# Antibody Fv design against an IS3 family transposase

The target is an IS3 family transposase from Piscirickettsia salmonis.

Target sequence: MVACNLVTLPRASYYRKKQHQSDDAEIISELKTLASKHKRWGCDKMVAYLKNKGKPWNHKRIRRVYIEMGLNT

Starting Fv, with VH and VL each numbered sequentially: VH: EVKLVESGGGLVQPGGSLRLACATSGFTIANNQMSWVRQPPGKALEWLGFIRNYDDGGTTEYSASVKGRFTISRDNSQSSLYLQMNTLRAEDSATYYCARNRRGFSHAIDYWGQGTLVTVSA VL: DIVMTQSPSSLAVSAGEKVTMNCKSSQSLYDFFTGKNDLAWYQQKPGQSPKLLIYWASTRYSGVPDRFTGSGSGTDFALTISSVQAEDLAVYYCKQDSSLDTFGGGTKLEIK

Predicted structure:
């Protein structure tokens, strides 16, 4: 919270960033499972699968996590 | 009008290295998964690995037979695909094909190059 | 790895005959998301590069004659040529891409 100690930061913006970060671990876990089971699947298919399962994450967020995982694994 | 042309094949000694190139035209190479496939003389086709399209991170996967020895790369600005082959063995002697995978959810190979021959021999 | 087994390894027939060649996989190739089987058939004529005939087990690729029919699902697949012609002399390969790709050993078709 030191970086957010600028009291002029909108609280809604701060909470959206914090909410976003707290969900990435679950997205990573889901994508790791799919990647190990379906090595031929690309990002678009993984996004469609997760949305079909009713996950609340939007396309952009899943794609960002997918790309970050691919570059680091 | 899609065209794939392999080059860089030749004679090499066991333990040596060789780099194959595949010049592409008629499509944007960054938009497709691309594969390498080989065929020893008189034998069956063997898939070696692929590189993902740019939007999927451009990562690679390899067959167990070449993993750790072969590296697939792509240069989107040159419309070229590469296969770096290290620690070559006699069983790597084959015609090597550059291959384009279909876009979408089918990964069938819809275009093949003419192939380049690699001979690994003492 | 998914093992692909083709049979027979070779056969010879007269022009006009119907032929069926088989491809079996060690695991199901059915993709519940697409509703398709991740199997393709390729034709390789002597001295030529392979060409795609069929993908998704039964979908004929553009320009492929109607006499070529793909069938099967799960682990058992077949390629049928309803009336073999002289230009069908080739080796036929199946390939799965449900996991990392693997080819079958091929079926050599000869025309008498």
């Amino acid at each position: 919270m030191v970086a957010c100690n600028l009291v002029t930061l909108p609280r809604a913006s701060y909470y959206r960033k914090k909410q976003h970060q707290s969900d990435d671990a679950e997205i990573i876990s889901e994508l790791k499972t799919l990647a190990s089971k379906h090595k031929r699947w690309g990002c678009d298919k993984m996004v469609a699968y997760l949305k079909n399962k009713g996950k609340p994450w939007n396309h952009k967020r899943i794609r960002r996590v997918y790309i970050e995982m691919g570059l680091n694994t | 009008e899609v065209k794939l042309v392999e080059s860089g094949g030749g004679l090499v000694q066991p333990g040596g290295s060789l780099r194959l190139a595949c010049a592409t035209s008629g499509f944007t190479i960054a938009n497709n998964q691309m594969s390498w496939v080989r065929q020893p003389p008189g034998k069956a086709l063997e898939w070696l690995g692929f590189i993902r399209n740019y939007d999927d991170g451009g990562t690679t996967e390899y067959s167990a037979s070449v993993k750790g020895r072969f590296t697939i790369s792509r240069d989107n600005s040159q419309s070229s695909l590469y296969l770096q082959m290290n620690t070559l063995r006699a069983e790597d002697s084959a015609t090597y094909y550059c291959a384009r995978n279909r876009r979408g959810f089918s990964h069938a190979i819809d275009y093949w190059g003419q192939g380049t021959l690699v001979t690994v021999s003492a | 790895d998914i093992v692909m087994t083709q049979s027979p390894s070779s056969l010879a027939v007269s022009a006009g005959e119907k032929v069926t060649m088989n491809c079996k996989s060690s695991q199901s190739l059915y993709d519940f998301f697409t509703g398709k089987n991740d199997l393709a058939w390729y034709q390789q004529k002597p001295g030529q590069s392979p060409k795609l005939l069929i993908y998704w087990a039964s979908t004929r690729y553009s320009g492929v004659p109607d006499r070529f029919t793909g069938s099967g699902s799960g682990t058992d697949f077949a390629l049928t040529i309803s009336s073999v012609q002289a230009e069908d002399l080739a080796v036929y390969y199946c390939k799965q891409d449900s996991s990392l790709d693997t080819f079958g050993g091929g079926t050599k078709l000869e025309i008498k």

All structures and binding outcomes here are in silico predictions, not measurements.

Mutant 1. Replacing VH aspartate 56 with glutamate and VH histidine 107 with arginine is a predicted loss for binding. In the starting design, VH Asp56 rests against target Gly42 and Cys43 and hydrogen-bonds to the Cys43 backbone, while VH His107 lies against target Arg40 and bonds to its backbone. The mutant cannot be placed reliably on the target, and neither replacement can be blamed alone. The starting design remains the baseline.

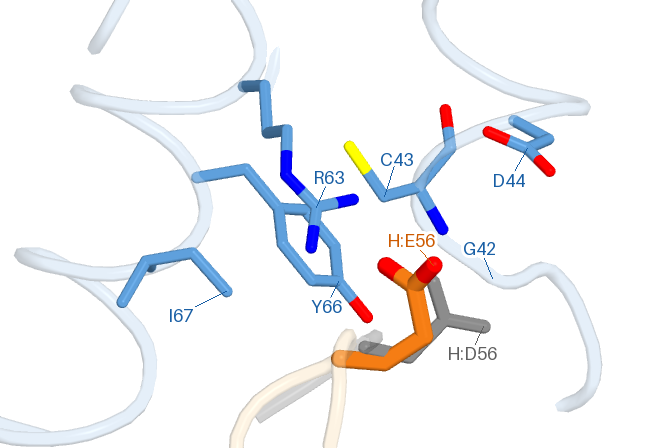
VH aspartate 56 to glutamate near target Gly42, Cys43 and Tyr66, with the old side chain gray, the new one orange and target residues blue. In every panel, a dashed line is a polar contact in that particular model; the description keeps to bonds found in a majority of the models.

Mutant 2. The VH glutamine 33 to glutamate mutant is predicted to be a far better binder than the baseline. In CDR-H1, a hydrogen bond to target Arg40 becomes a salt bridge, and adding a complementary charge without adding bulk probably drives the gain. The pose also shifts: VH His107 gains a hydrogen bond to Arg40, VH Glu61 meets target Lys39, VH Phe105 moves from target Lys45 to Asp44, and VL Phe33 leaves target Tyr49. This becomes the baseline.

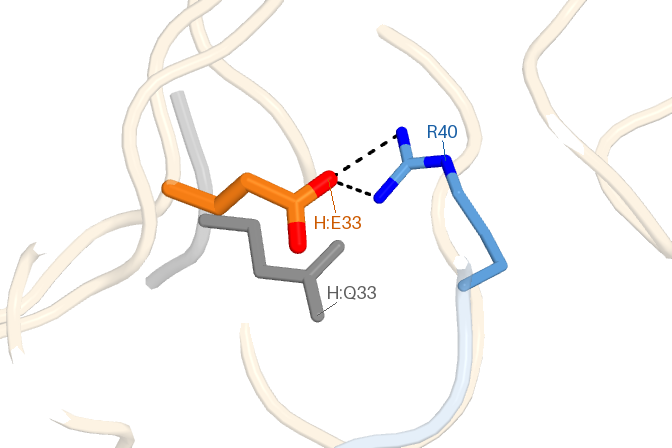
VH glutamine 33 to glutamate beside target Arg40.

Mutant 3. Once VH aspartate 56 is changed to methionine, expected affinity is far lower. The aspartate in CDR-H2 bonds to the backbone of target Cys43 and, through its own backbone, to target Tyr66. No dependable pose emerges with methionine, which suggests that this spot needs a good hydrogen-bond acceptor.

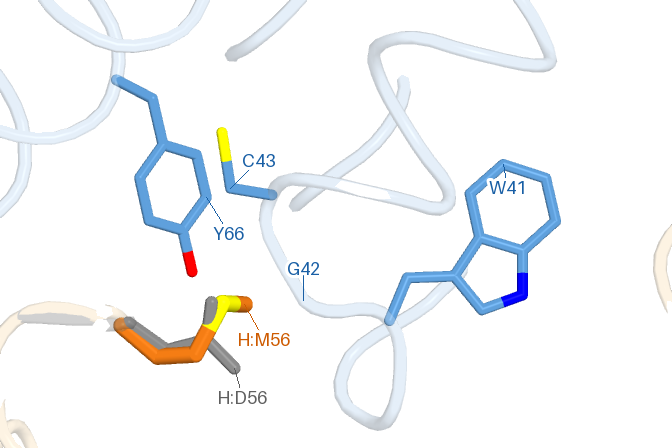
VH aspartate 56 to methionine near target Gly42, Cys43 and Tyr66.

Mutant 4. Changing VH phenylalanine 105 to serine and VH histidine 107 to aspartate is a large predicted loss for binding. These CDR-H3 residues give up their contacts with target Asp44 and Arg40, respectively, and the Fv docks differently. VH Asp107 pairs with target Lys60, while VH Ser105 only grazes target His59. The new salt bridge apparently cannot make up for the original arrangement.

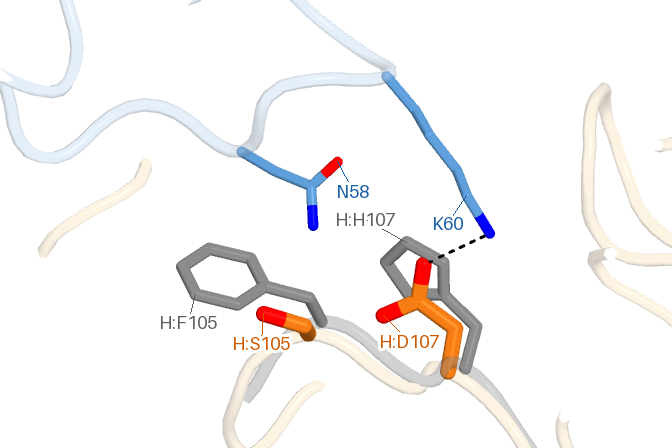
VH phenylalanine 105 to serine and histidine 107 to aspartate, with target Asn58 and Lys60.

Mutant 5. The VH histidine 107 to tyrosine mutant is modelled as a worse binder than the baseline. Tyrosine lies against target Arg40 and Lys45 but lacks histidine's hydrogen bonds to Arg40, a likely cost. Elsewhere, VH Asp56 gains a bond to the backbone of target Asp44 but approaches its like charge, and VL Phe32 loses touch with target Trp41.

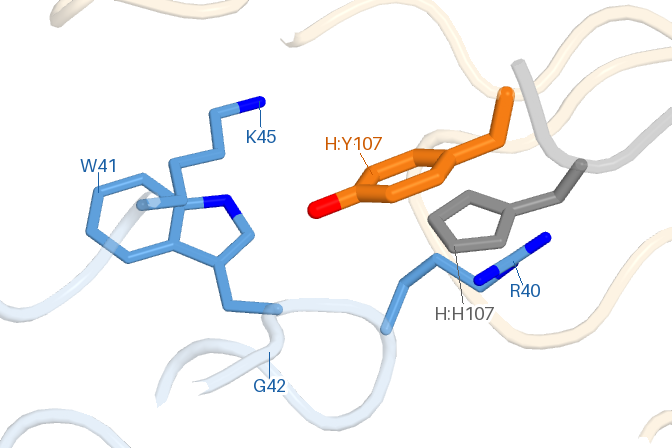
VH histidine 107 to tyrosine near target Arg40, Trp41 and Lys45.

Mutant 6. With VH serine 35 changed to tyrosine, predicted affinity is far lower. The small CDR-H1 serine sits just within reach of target Arg40, and the mutant has no trustworthy docking. A bulky ring here may crowd the residues that hold the arginine.

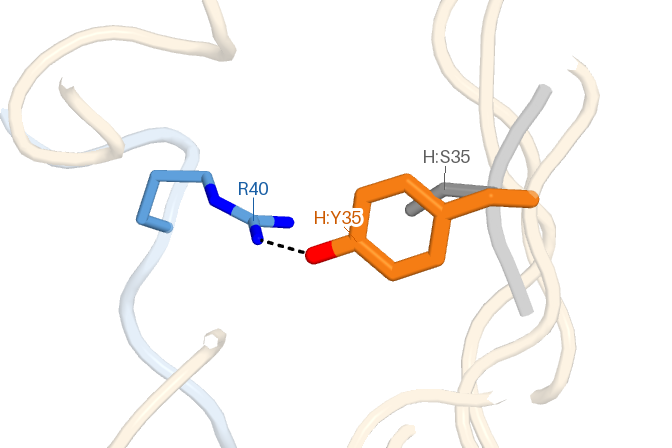
VH serine 35 to tyrosine near target Arg40.

Mutant 7. VH aspartate 56 to phenylalanine is a large computed loss for binding. The ring cannot reproduce aspartate's hydrogen bond to the target Cys43 backbone, and the Fv's placement becomes uncertain. As with methionine, a hydrophobic side chain seems ill suited to this polar stretch of backbone.

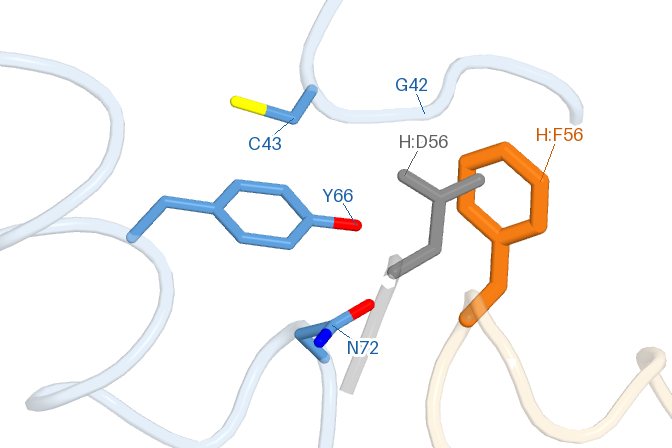
VH aspartate 56 to phenylalanine near target Gly42, Cys43 and Tyr66.

Mutant 8. The VL leucine 100 to aspartate mutant is predicted to bind less well than the baseline. Leucine in CDR-L3 leans on target Lys39, whereas aspartate hardly reaches it and forms no salt bridge. VH His107 also loses a hydrogen bond to target Arg40. Nonpolar contact with the lysine's long chain seems more useful here than an opposite charge.

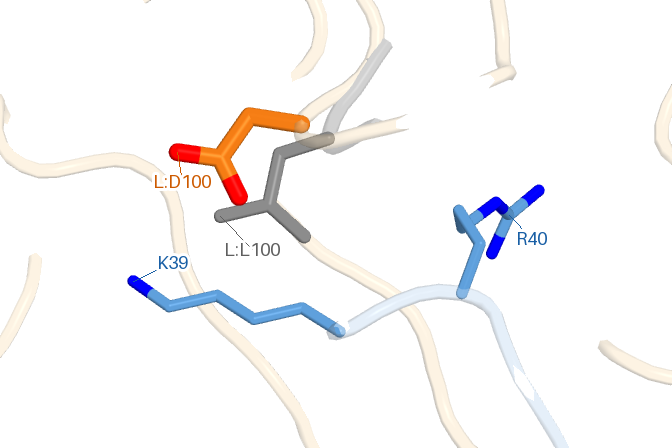
VL leucine 100 to aspartate beside target Lys39 and Arg40.

Mutant 9. Once VH glycine 57 is changed to asparagine, expected affinity is about the same. Glycine in CDR-H2 only brushes target Ile67, while asparagine contacts target Tyr66 and Gly70 and bonds to the Tyr66 backbone. VH Asp56 loses its own bond to Tyr66, so the effects may cancel. The baseline keeps glycine.

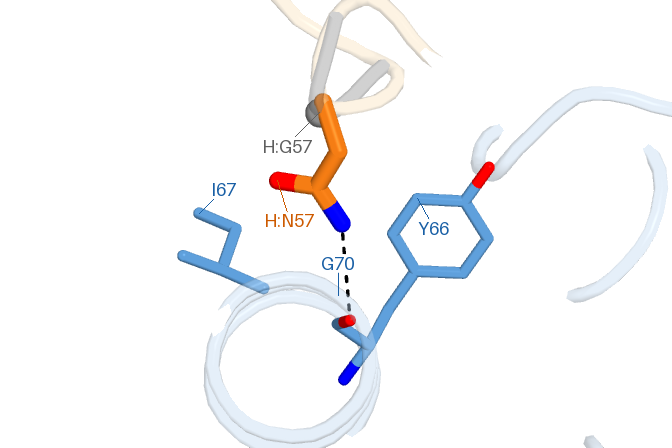
VH glycine 57 to asparagine near target Tyr66, Ile67 and Gly70.

Mutant 10. VL serine 98 to glutamine is predicted to be roughly binding-neutral. Either side chain at this CDR-L3 position makes only marginal contact with target Arg40, so the extra length appears to add nothing. The replacement is not carried forward.

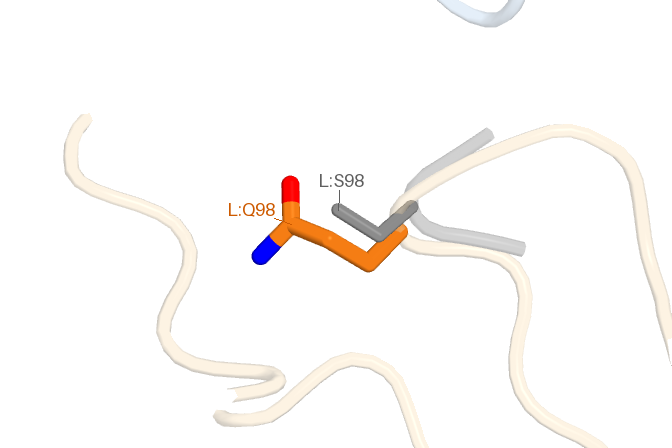
VL serine 98 to glutamine, with no target residue close enough to draw.

Mutant 11. The VH asparagine 101 to glutamine mutant is computed to be a worse binder than the baseline. The longer CDR-H3 side chain hydrogen-bonds to target Arg40, which asparagine scarcely reaches, and VH Phe105 gains contact with target Lys45. However, VL Phe32 comes away from target Trp41 and Tyr49, and that lost aromatic contact may outweigh the additions.

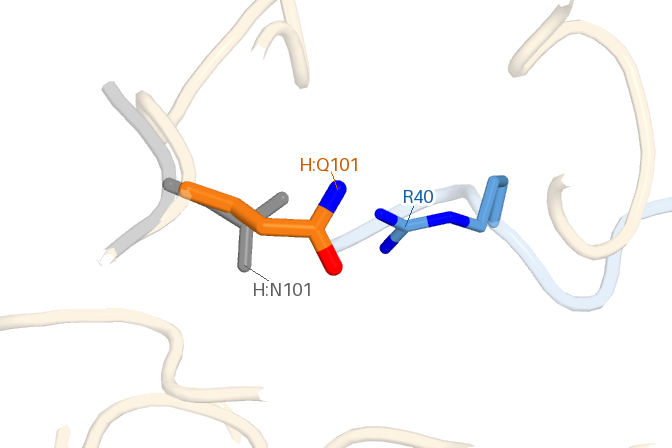
VH asparagine 101 to glutamine beside target Arg40.

Mutant 12. With VH histidine 107 changed to threonine and VL serine 99 to arginine, predicted affinity is far lower. In the baseline, the histidine bonds to target Arg40 and the CDR-L3 serine skims it. The mutant gives no reliable pose. Losing the ring or putting a positive charge near Arg40 could each be responsible.

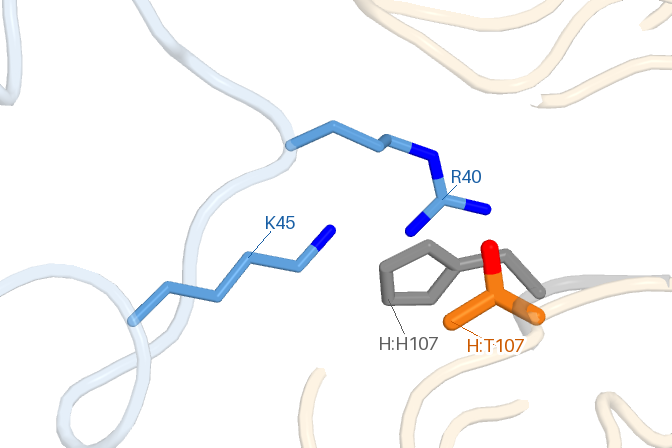
VH histidine 107 to threonine near target Arg40 and Lys45.

Mutant 13. Changing VH phenylalanine 50 to tyrosine and VL phenylalanine 33 to histidine is a large predicted loss for binding. VH Phe50 in CDR-H2 flanks target Arg40, and VL Phe33 in CDR-L1 covers target Lys45 and Ala48. Both replacements add polarity where a nonpolar ring may be preferred, but their effects cannot be separated, and the modelled complex is too uncertain to interpret.

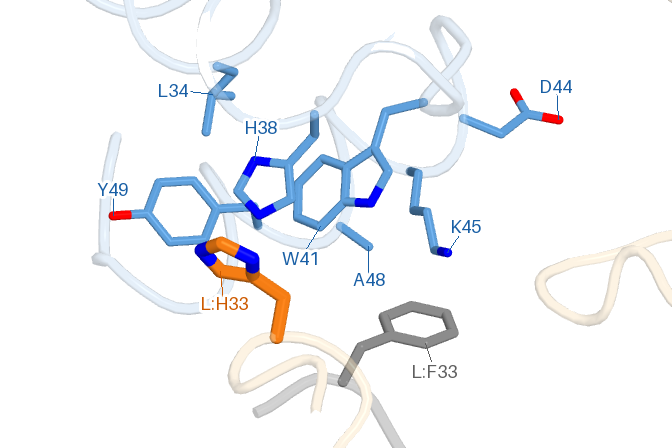
VL phenylalanine 33 to histidine near target Trp41, Lys45 and Ala48.

Mutant 14. The VL phenylalanine 32 to tryptophan mutant is predicted to be a better binder than the baseline. This CDR-L1 position keeps its contacts with target Trp41 and Tyr49 and now also reaches Lys45 and Ala48. The broader ring probably covers more nonpolar surface along the target helix. This becomes the baseline.

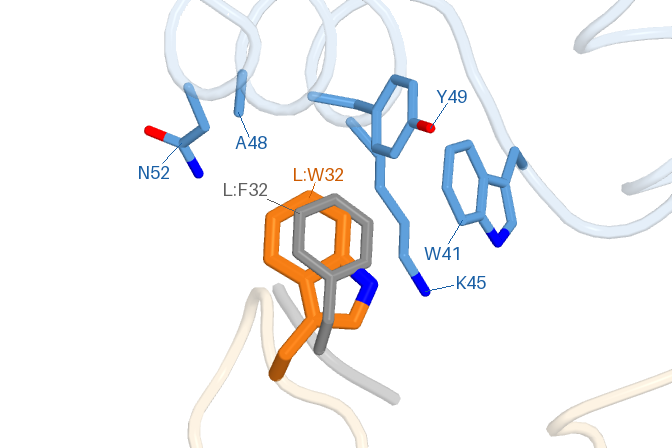
VL phenylalanine 32 to tryptophan with target Trp41, Lys45, Ala48 and Tyr49.

Mutant 15. Once VH aspartate 56 is changed to glutamate and VH glycine 57 to glutamine, expected affinity is higher. VH Glu56 keeps the bond to the target Cys43 backbone and now uses its side chain to bond to target Tyr66. VH Gln57 lies across target Ile67, Gly70 and Leu71, where glycine offers almost nothing, and VH Arg52 gains a bond to the target Trp41 backbone. The credit belongs to the pair, and both enter the baseline. Glu56 also appears in mutant 1, so its effect may depend on context, or that loss may stem from VH Arg107.

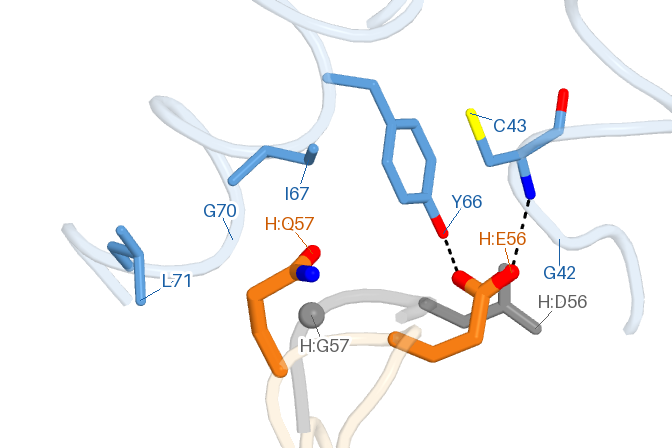
VH aspartate 56 to glutamate and glycine 57 to glutamine, with target Cys43, Tyr66, Ile67, Gly70 and Leu71.

Mutant 16. VH histidine 107 to phenylalanine is a large predicted loss for binding. The ring still rests on target Arg40 but cannot hydrogen-bond to it, and VH Arg52 loses its bond to target Trp41. Together with the tyrosine mutant, this suggests that an aromatic ring is not enough without histidine's well-placed nitrogens.

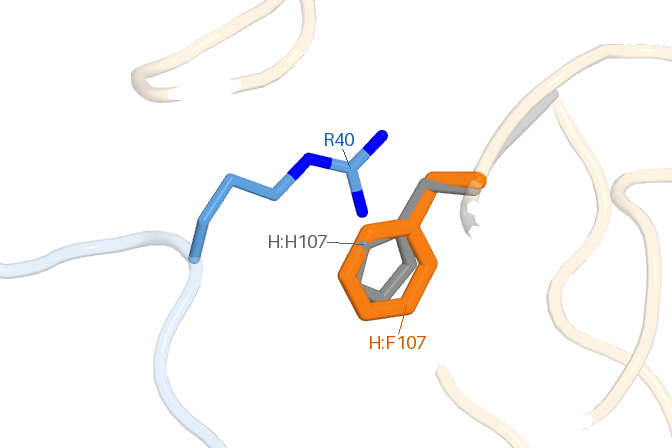
VH histidine 107 to phenylalanine beside target Arg40.

Mutant 17. The mutant combining VL phenylalanine 33 to proline and VL aspartate 97 to asparagine is modelled as a far worse binder than the baseline. Proline retains target Lys45 and picks up Trp41 but gives up Asp44 and Ala48. VL position 97 stays at the fringe of target Arg40. The pose shifts, pulling VH Gln57 off target Gly70 and Leu71. A reshaped CDR-L1 or the missing negative charge could each contribute.

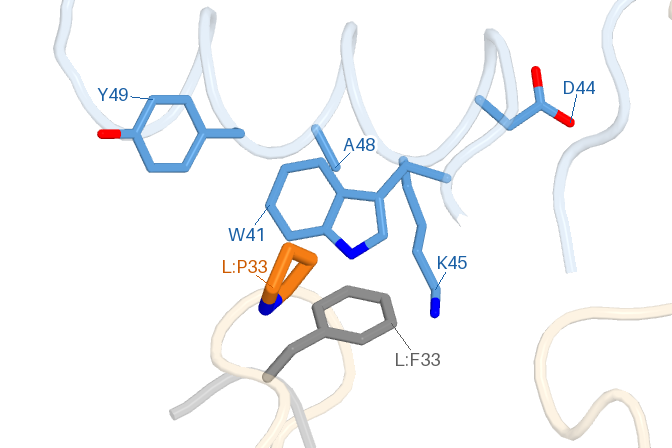
VL phenylalanine 33 to proline near target Trp41, Asp44, Lys45 and Ala48.

The best design is mutant 15, which carries VH Glu33, Glu56 and Gln57 and VL Trp32. Its interface is modelled with confidence, and it is predicted to bind far better than the starting Fv.

Final sequences: VH: EVKLVESGGGLVQPGGSLRLACATSGFTIANNEMSWVRQPPGKALEWLGFIRNYDEQGTTEYSASVKGRFTISRDNSQSSLYLQMNTLRAEDSATYYCARNRRGFSHAIDYWGQGTLVTVSA VL: DIVMTQSPSSLAVSAGEKVTMNCKSSQSLYDWFTGKNDLAWYQQKPGQSPKLLIYWASTRYSGVPDRFTGSGSGTDFALTISSVQAEDLAVYYCKQDSSLDTFGGGTKLEIK

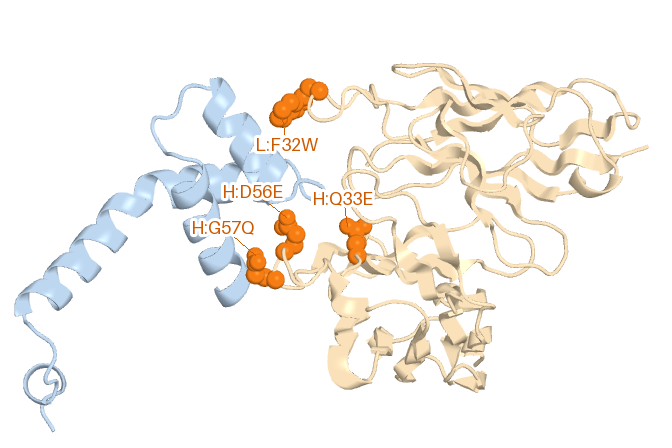
The final complex, with the target pale blue, the Fv pale orange and side chains that differ from the start as orange spheres.

The predictions favor a binder that surrounds target Arg40 with acids at VH 33 and VL 101, phenylalanine at VH 50 and histidine at VH 107. Next to it, target Lys39 suits leucine at VL 100, while VH Arg52 bonds to the loop's backbone. Target Trp41 and the helix from Asp44 to Tyr49 favor aromatic cover from VL Trp32, VL Phe33 and VH Phe105, with VL Asp31 pairing with target Lys45. The target Cys43 backbone favors an acid at VH 56, best as glutamate alongside a VH Gln57 that reaches target Ile67, Gly70 and Leu71.

They disfavor hydrophobic side chains at VH 56, a bulky ring at VH 35, aspartate at VL 100 and other aromatic rings in place of VH His107. They also caution against adding a hydrogen bond at the expense of existing contacts, as glutamine does at VH 101.